The target is a protein from Pseudomonadota that contains a LigA subunit domain of the extradiol ring-cleavage dioxygenase LigAB, and the sequence here may cover just one domain. The site is a mostly helical surface, where alanines, valines and a proline lie among glutamates, next to a loop bearing an arginine and an aspartate.

Target sequence: MSRRDLEKFLFRFDKEPDLQAAFAEAPEKAFAAFDLSEAEVAVLAARDVATLYEWGLHPLLIRNFAGTVGVRYVGEYRRRGLT

The binder is a 126-residue nanobody, which starts as: EVQLVESGGGLVQAGGSLRLFCAASGFSFKFYVAAWLRQAPGKRREWVADINPTGVTNYADSVKDRFTISRDNAKNTVSLQMNSLKPEDTAIYFCARGMPYRVGGDYTNEDVYDYWGQGTQVTVSS

In silico complex, binder last:
């Protein structure tokens, strides 16, 4: 059906450091301002970019999301356990 | 206040079954990886199973095909169905929460979990 708020989330996520930080720390807070379905929340929370592509979201939005969550995820992992 | 409370542990004969439950408060399991880990006496804590927000599950080889992790988002609980129990399954079982930063079995490292329950004892007699 309509993915309007999912597109809004991805668009704002790319541009807003506070939303990026909320997503990484407390995803409940990041999603609170958006009207997202349970399935959309699960896919975002899991960083399931393959499903985002399958749903037909704009490729640039998906690429920017994936780049941001991958960079943040890798950096956090390194700080926690590899040094 | 984030809390995880395990229940359902007990004494069972080898070959028997138990179902563990983990109730969460202060957060919603639907946003996180949930996991079960266990610690046998004198051993390091070991990862048993995890489930991600989309329902993808992973299991340690030693429990594969005998244990099933599931999540009930409406009740905000995670459960572990344990069938065909063996004496080597005797341990304290911990429920844990982690951020879904990785897909697959990377959650075998306990350092990825930020909140833990106090544990529930499972004892399998021979």
């Amino acid at each position: 059906m309509s993915r309007r708020d999912l597109e809004k989330f991805l668009f704002r996520f790319d541009k807003e450091p506070d939303l990026q930080a909320a997503f990484a720390e407390a995803p409940e807070k990041a999603f609170a301002a958006f009207d997202l379905s349970e399935a959309e929340v699960a896919v975002l929370a899991a960083r399931d970019v393959a499903t985002l592509y399958e749903w037909g979201l704009h490729p640039l939005l998906i690429r920017n999301f994936a780049g941001t969550v991958g960079v943040r995820y890798v950096g956090e992992y390194r700080r926690r356990g590899l040094t | 206040e984030v809390q995880l409370v395990e229940s359902g542990g007990g004494l069972v004969q080898a070959g028997g079954s138990l179902r563990l439950f983990c109730a969460a408060s202060g957060f919603s399991f639907k946003f996180y990886v949930a996991a079960w880990l266990r610690q046998a006496p004198g051993k390091r804590r070991e990862w048993v199973a995890d489930i991600n927000p989309t329902g993808v599950t992973n299991y340690a080889d030693s429990v594969k095909d005998r244990f099933t992790i599931s999540r009930d988002n409406a009740k905000n609980t995670v459960s572990l169905q344990m069938n065909s129990l063996k004496p080597e399954d005797t341990a304290i079982y911990f429920c844990a929460r982690g951020m879904p930063y990785r897909v697959g079995g990377d959650y075998t490292n306990e350092d990825v979990y930020d909140y833990w329950g106090q544990g529930t004892q499972v004892t399998v007699s021979s």

Every structure and binding outcome here comes from computation, with nothing measured. Numbering runs sequentially along each chain and follows no antibody scheme.

At the start, the binder's CDR1 lies against target P27 and E28, CDR2 covers the helix from A42 to A46, and CDR3 reaches toward R47. Each step makes one or more swaps in the template, meaning the best design so far.

## Step 1: P53L

Binder P53, in CDR2, rests against target A42, A45 and A46, and P53L replaces its compact ring with a branched side chain. The variant ranks far lower than the template and has no reliable pose. Alanines make a shallow surface that a loop can approach closely, so there is probably little room for leucine.

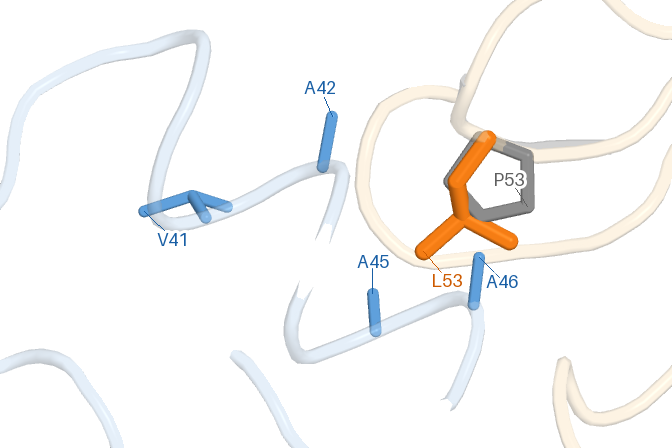
P53L laid onto the template's pose near target V41, A42, A45 and A46, with the old side chain gray, the new one orange and target residues blue. Throughout, dashed lines are the polar contacts of just the one model drawn; only those that persist from model to model count as bonds in the text.

## Step 2: P53Y+V103W

P53Y puts an aromatic ring over the same alanines, while V103W enlarges a CDR3 residue with no consistent target contact. Predicted affinity is much lower, and the binder cannot be placed with confidence. Crowding at 53 would agree with step 1, though the tryptophan may contribute.

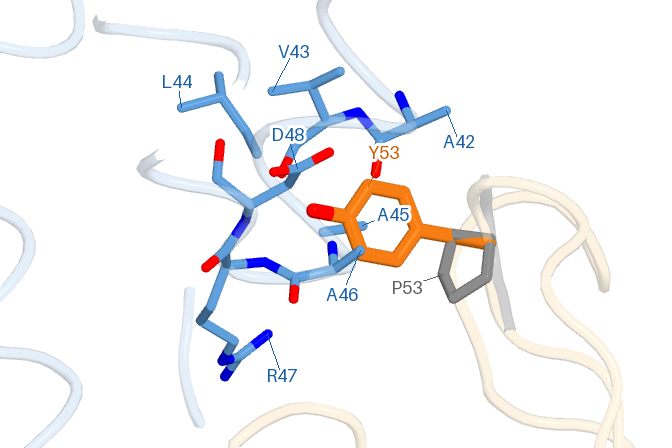
P53Y laid onto the template's pose, beside target residues A42 through D48.

## Step 3: K30R

Binder K30, in CDR1, only grazes target E38, and K30R keeps its positive charge. Computed binding is essentially unchanged, so the template keeps lysine. Arginine brushes target E38 and A45, apparently too lightly to matter.

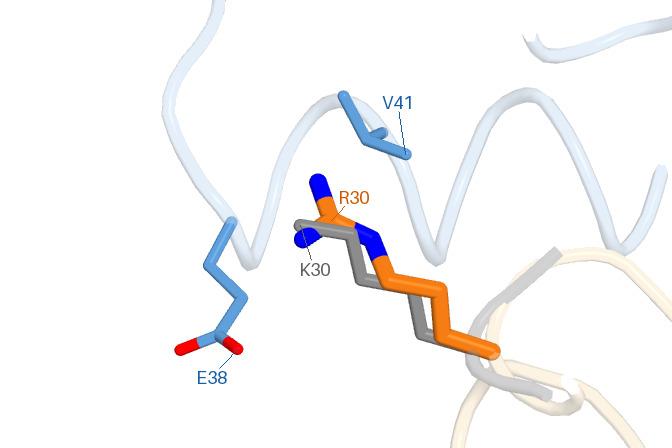
K30R with target E38 and V41.

## Step 4: P53W+R102V

P53W brings an indole to the proline's place on the target alanines, and R102V removes a CDR3 charge that makes no steady contact. The pair is computed to be strongly unfavorable. No dependable pose emerges, and bulk at 53 is a plausible cause, although this step cannot separate the swaps.

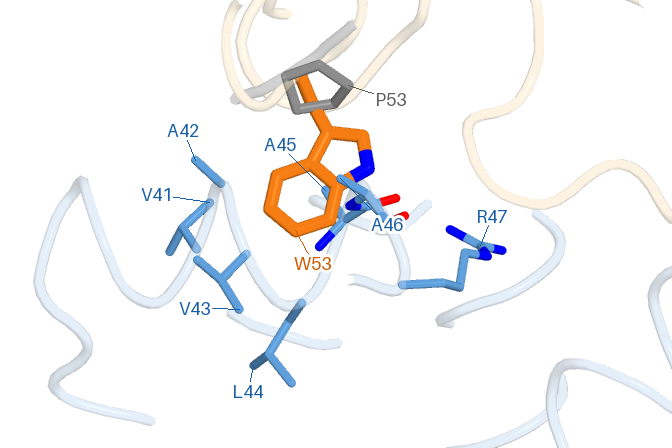
P53W laid onto the template's pose, against target V41 through R47.

## Step 5: N52D+T54S

These swaps flank the CDR2 proline, where binder N52 skims target A46 and T54 sits against A42 and V43. Computed binding goes down sharply, leaving the pose uncertain. Serine lacks the methyl group that threonine can offer a nonpolar surface, and aspartate brings negative charge near target D48. Either could be responsible.

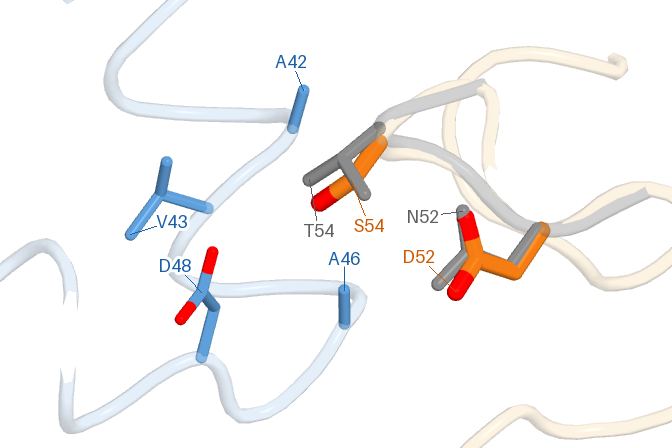
N52D+T54S laid onto the template's pose, with target A42, V43, A46 and D48.

## Step 6: F31I

Binder F31, in CDR1, nestles among target P27, E28, V41 and the target's own F31. With F31I, the design ranks about level with the template, and the swap is not kept. Isoleucine loses target F31 but holds the others, while binder M99 gains contact with target E25 and binder P100 with P27. An aliphatic side chain seems able to stand in for the ring.

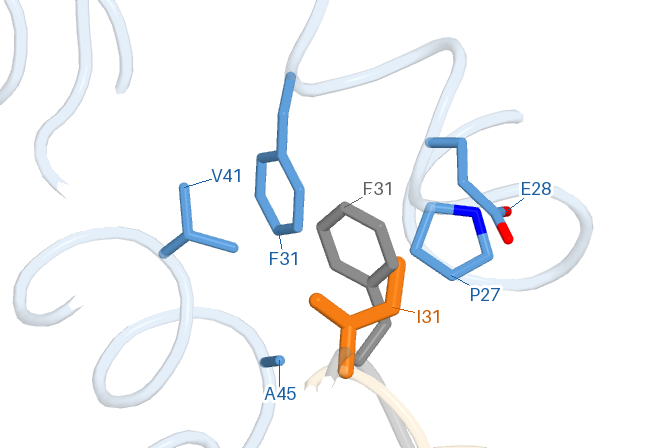
F31I among target P27, E28, F31, V41 and A45.

## Step 7: Y32E

Binder Y32, also in CDR1, lies against target P27 and E28 and hydrogen-bonds to E28. Y32E makes it acidic. Predicted affinity is far lower, with no trustworthy pose. The likely reason is that the ring's packing disappears and a hydrogen-bond donor gives way to a carboxylate, which E28 would repel.

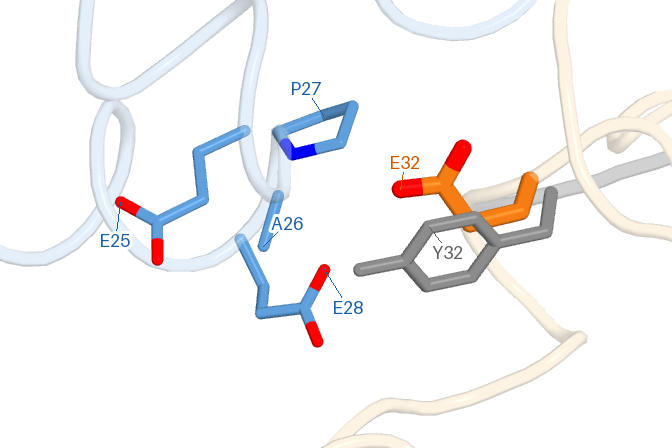
Y32E beside target E25, A26, P27 and E28.

## Step 8: F31L+Y32S

This step replaces both CDR1 rings that cover target P27 and E28, one with leucine and one with serine. The variant ranks far lower, and its placement is unresolved. Since position 31 tolerates isoleucine, suspicion falls on serine, whose hydroxyl has much less reach than tyrosine's. Leucine is not tested alone, however.

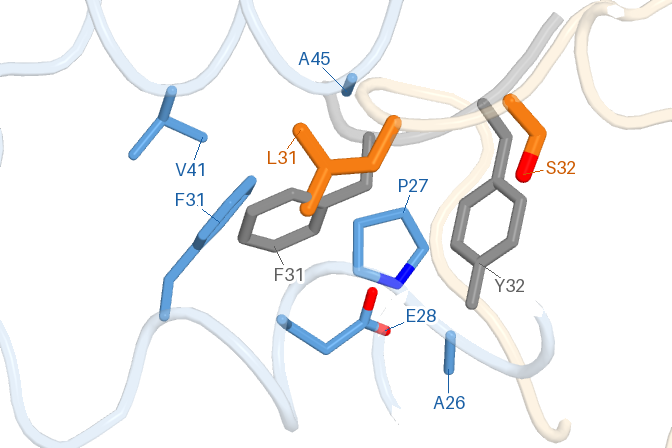
F31L+Y32S with target P27, E28, F31 and V41.

## Step 9: M99G+Y101M

In CDR3, binder M99 leans on target P27 and Y101 on target R47. M99G removes one side chain, and Y101M makes the other slim and flexible. Predicted affinity stays about the same, and the template stands. The pose shifts, neither new residue holds a contact, and binder P100 leaves target A45. The two original side chains therefore seem to offer little net benefit.

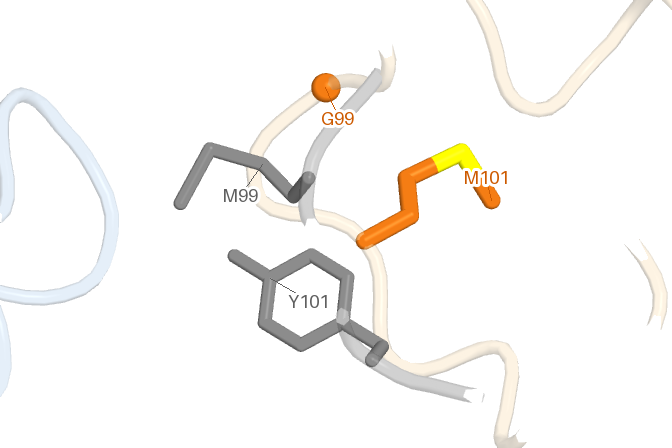
M99G+Y101M, with the old binder laid onto the new pose and no target residue near enough to draw.

## Step 10: P53R

P53R sets a long, charged side chain where proline meets target A42, A45 and A46. Computed binding goes down steeply, and no convincing pose is found. The alanines offer neither a deep pocket nor a countercharge, which probably makes arginine hard to accommodate.

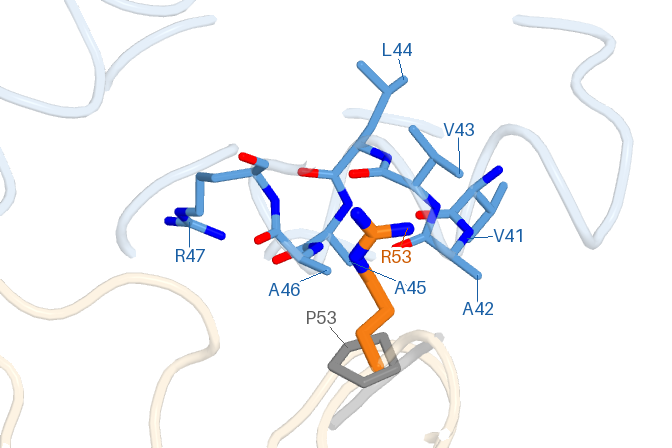
P53R laid onto the template's pose, along target V41 through R47.

## Step 11: Y32L+D111L

Y32L puts leucine in place of the tyrosine that covers target P27 and bonds to E28. D111L removes a CDR3 charge with no regular target contact. The design ranks lower, and its pose is uncertain. The drop is milder than in steps 7 and 8, perhaps because leucine preserves some nonpolar packing, but the share due to D111L is unknown.

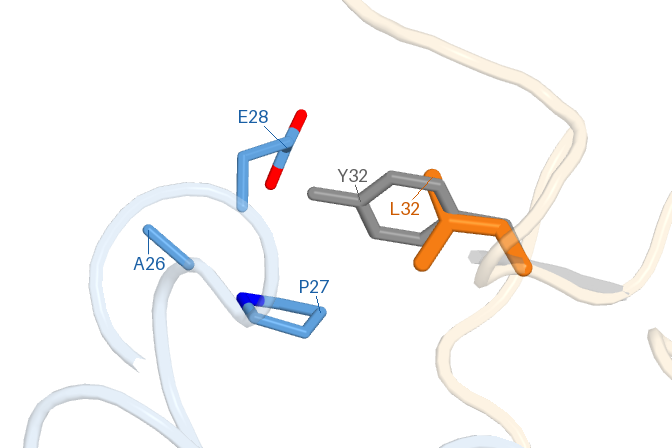
Y32L laid onto the template's pose, near target A26, P27 and E28.

## Step 12: P53W

Here P53W comes alone, again replacing the proline on the target's alanine patch. It is computed to be highly unfavorable, with no reliable pose. Tryptophan is thus enough for a loss like that in step 4, without R102V. Aliphatic, aromatic and charged replacements all fare similarly, suggesting a need for proline's small size, its backbone constraint, or both.

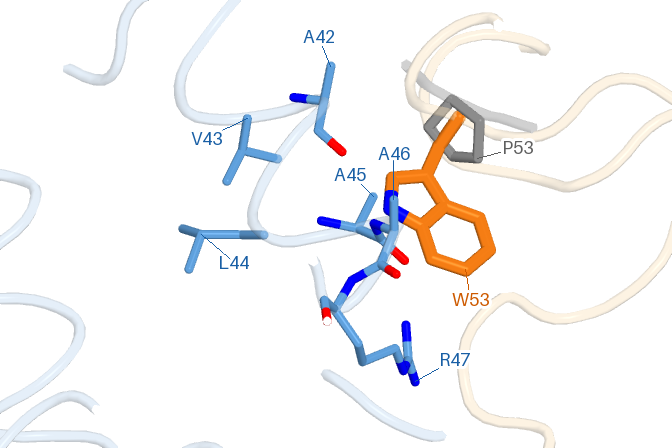
P53W laid onto the template's pose, facing target A42 through R47.

## Step 13: Y32R+P100L

Y32R places a positive charge where tyrosine meets target P27 and E28. P100L replaces a CDR3 proline that contacts target A45 and makes a backbone hydrogen bond to R47. Together they rank far lower, and the binder has no settled position. Arginine might in principle pair with E28, but losing the tyrosine ring or loosening CDR3 could outweigh that.

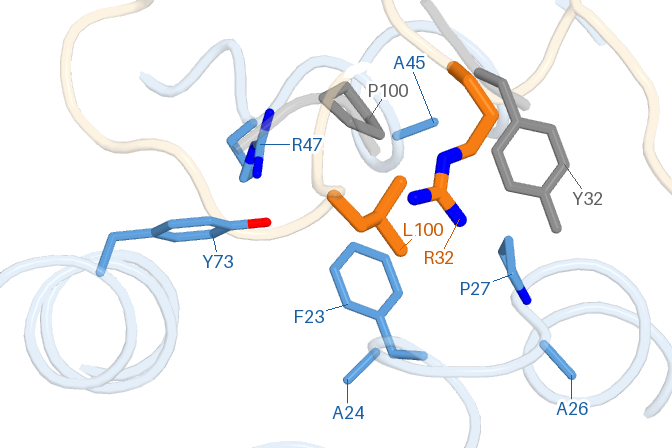
Y32R+P100L with target residues including A24, P27, A45 and R47.

## Step 14: T54N

Binder T54 contacts target A42 and V43, and T54N exchanges its branched side chain for an amide. Predicted affinity is lower, and the pose is in doubt. Asparagine, like the serine of step 5, lacks threonine's methyl group and may match this nonpolar spot less well.

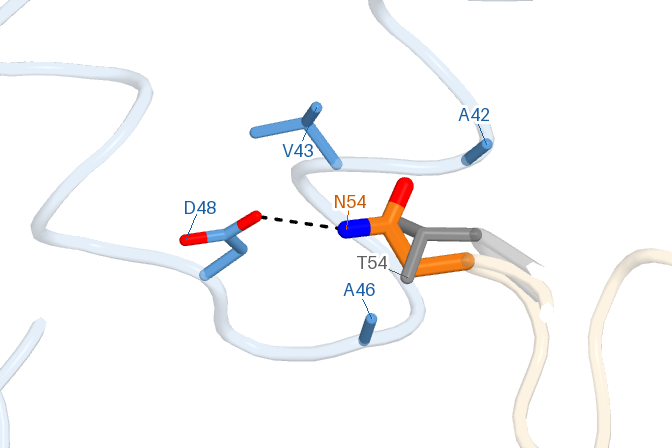
T54N near target A42, V43, A46 and D48.

## Step 15: K30R+Y101S

K30R revisits the lysine that grazes target E38, and Y101S trims the CDR3 ring lying on target R47. Computed binding goes up greatly, and this design becomes the template.

Binder R30 lightly touches target E38 and A45, and S101 just reaches target R47 and V71. The firmer gains lie elsewhere: binder S28 makes a backbone hydrogen bond to target E28, binder F31 meets A45, and binder V103 meets D48. Because K30R alone changes little, Y101S is the likelier driver, though the two may cooperate. A small residue at 101 may let the loops seat better than tyrosine or methionine does.

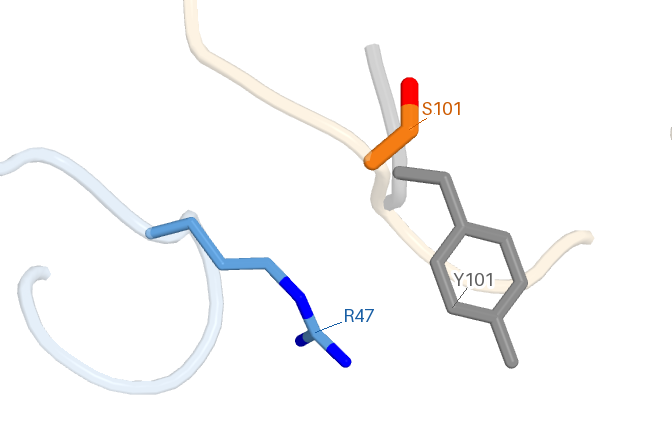
Y101S beside target R47, with the old binder laid onto the new pose.

## Step 16: F31W+Y32K

In the new template, binder F31 contacts target P27, E28, F31, V41 and A45, while Y32 rests on P27. F31W enlarges the first ring, and Y32K trades the second for a flexible cation. Predicted affinity is much lower, with no credible pose. Tryptophan may overfill its space, and the result also fits the losses in every other variant lacking Y32.

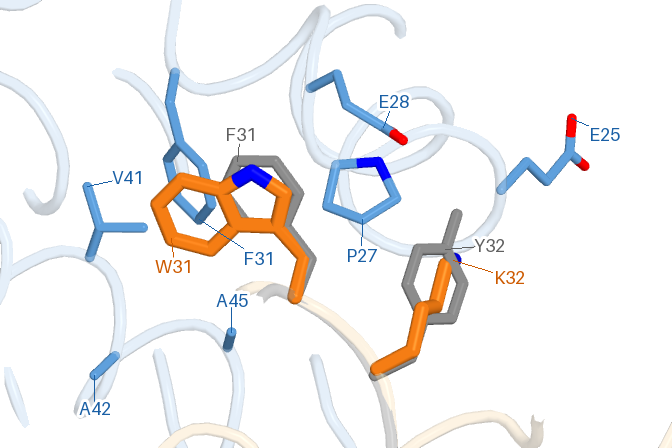
F31W+Y32K laid onto the template's pose, with target residues including P27, E28, F31 and V41.

## Step 17: G98L

G98L adds a side chain near the start of CDR3, where glycine has no steady contact with the target. The variant ranks higher and becomes the template.

Leucine makes no lasting target contact either, but the pose shifts. Binder Y32 regains its packing and hydrogen bond with target E28, and P100 settles on target P27. Meanwhile binder S28 loses its bond to E28, and binder F31 leaves P27 and A45. The benefit looks indirect, possibly because leucine restricts the shapes CDR3 can take.

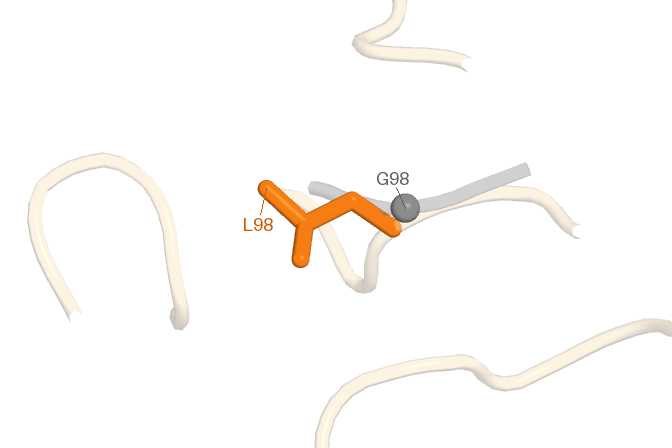
G98L, with no target residue close enough to show.

## Step 18: S101G

Binder S101 now shares a backbone-to-backbone hydrogen bond with target A24, and S101G removes its side chain. The swap is computed to be unfavorable, so serine stays. The bond survives in a shifted pose. Glycine may make the loop too flexible, which would explain why smallness alone is not enough here.

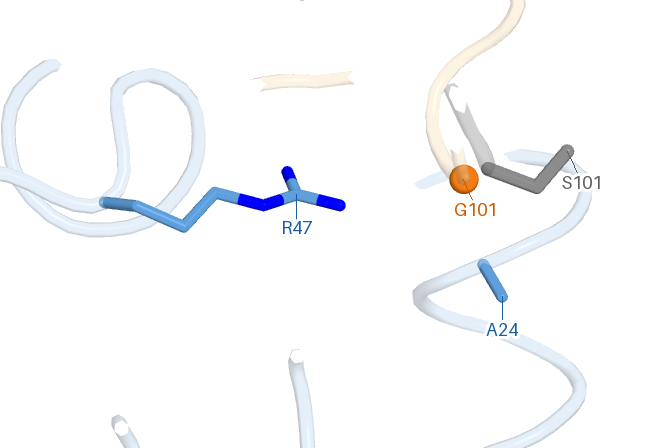
S101G with target A24 and R47.

## Step 19: Y107W

Y107W enlarges a CDR3 aromatic that has no persistent target contact. Computed binding goes down a long way, and the swap is dropped. Tryptophan makes no steady contact either, so the contacts do not explain the loss.

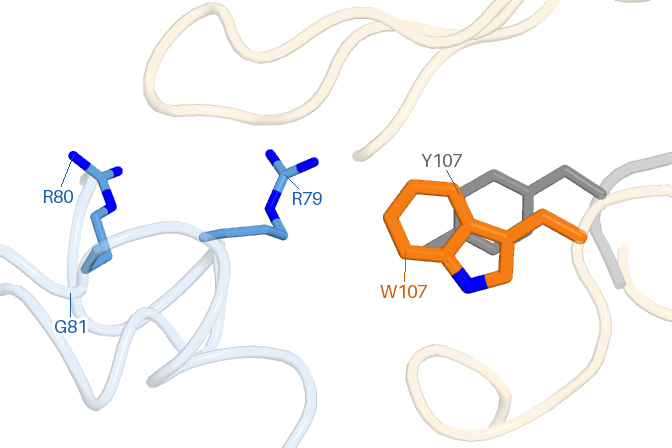
Y107W with target R79, R80 and G81.

## The final design and what the target wants

The best design is the template from step 17, carrying K30R+G98L+Y101S. It ranks far higher than the start, and its interface is predicted with confidence.

Final sequence: EVQLVESGGGLVQAGGSLRLFCAASGFSFRFYVAAWLRQAPGKRREWVADINPTGVTNYADSVKDRFTISRDNAKNTVSLQMNSLKPEDTAIYFCARLMPSRVGGDYTNEDVYDYWGQGTQVTVSS

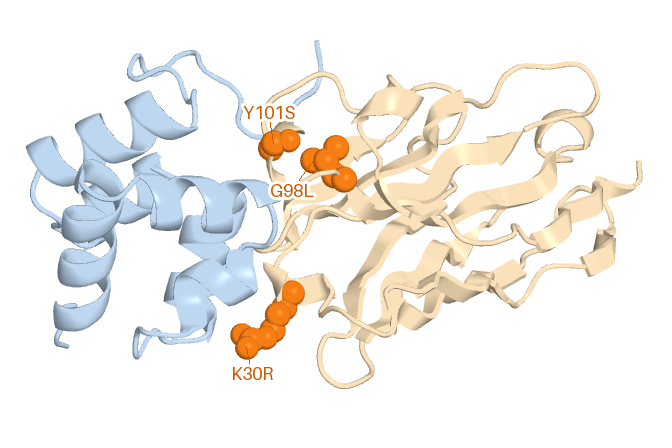
The whole final complex, with the target pale blue, the binder pale orange and the side chains that differ from the start as orange spheres.

The predictions favor a compact CDR2 against the target's alanine-rich helix, with proline at 53 over A42, A45 and A46 and threonine at 54 against A42 and V43. In CDR1 they favor tyrosine at 32, which both covers target P27 and hydrogen-bonds to E28. Position 31 suits a hydrophobic side chain near target V41, with phenylalanine and isoleucine ranking about equally.

CDR3 appears to work largely through its shape and backbone. Binder P100 and V103 make backbone hydrogen bonds to target R47 while resting on P27 and R47 respectively, and S101 bonds to the backbone of A24. The predictions prefer serine at 101 and leucine over glycine at 98, while lysine and arginine look interchangeable at 30.

The swaps to avoid, by these predictions, are larger side chains at 53, asparagine at 54, glycine at 101 and replacements of Y32, an acidic one included. Tryptophan at 107 is also strongly disfavored, so a position without target contacts cannot be assumed free to change.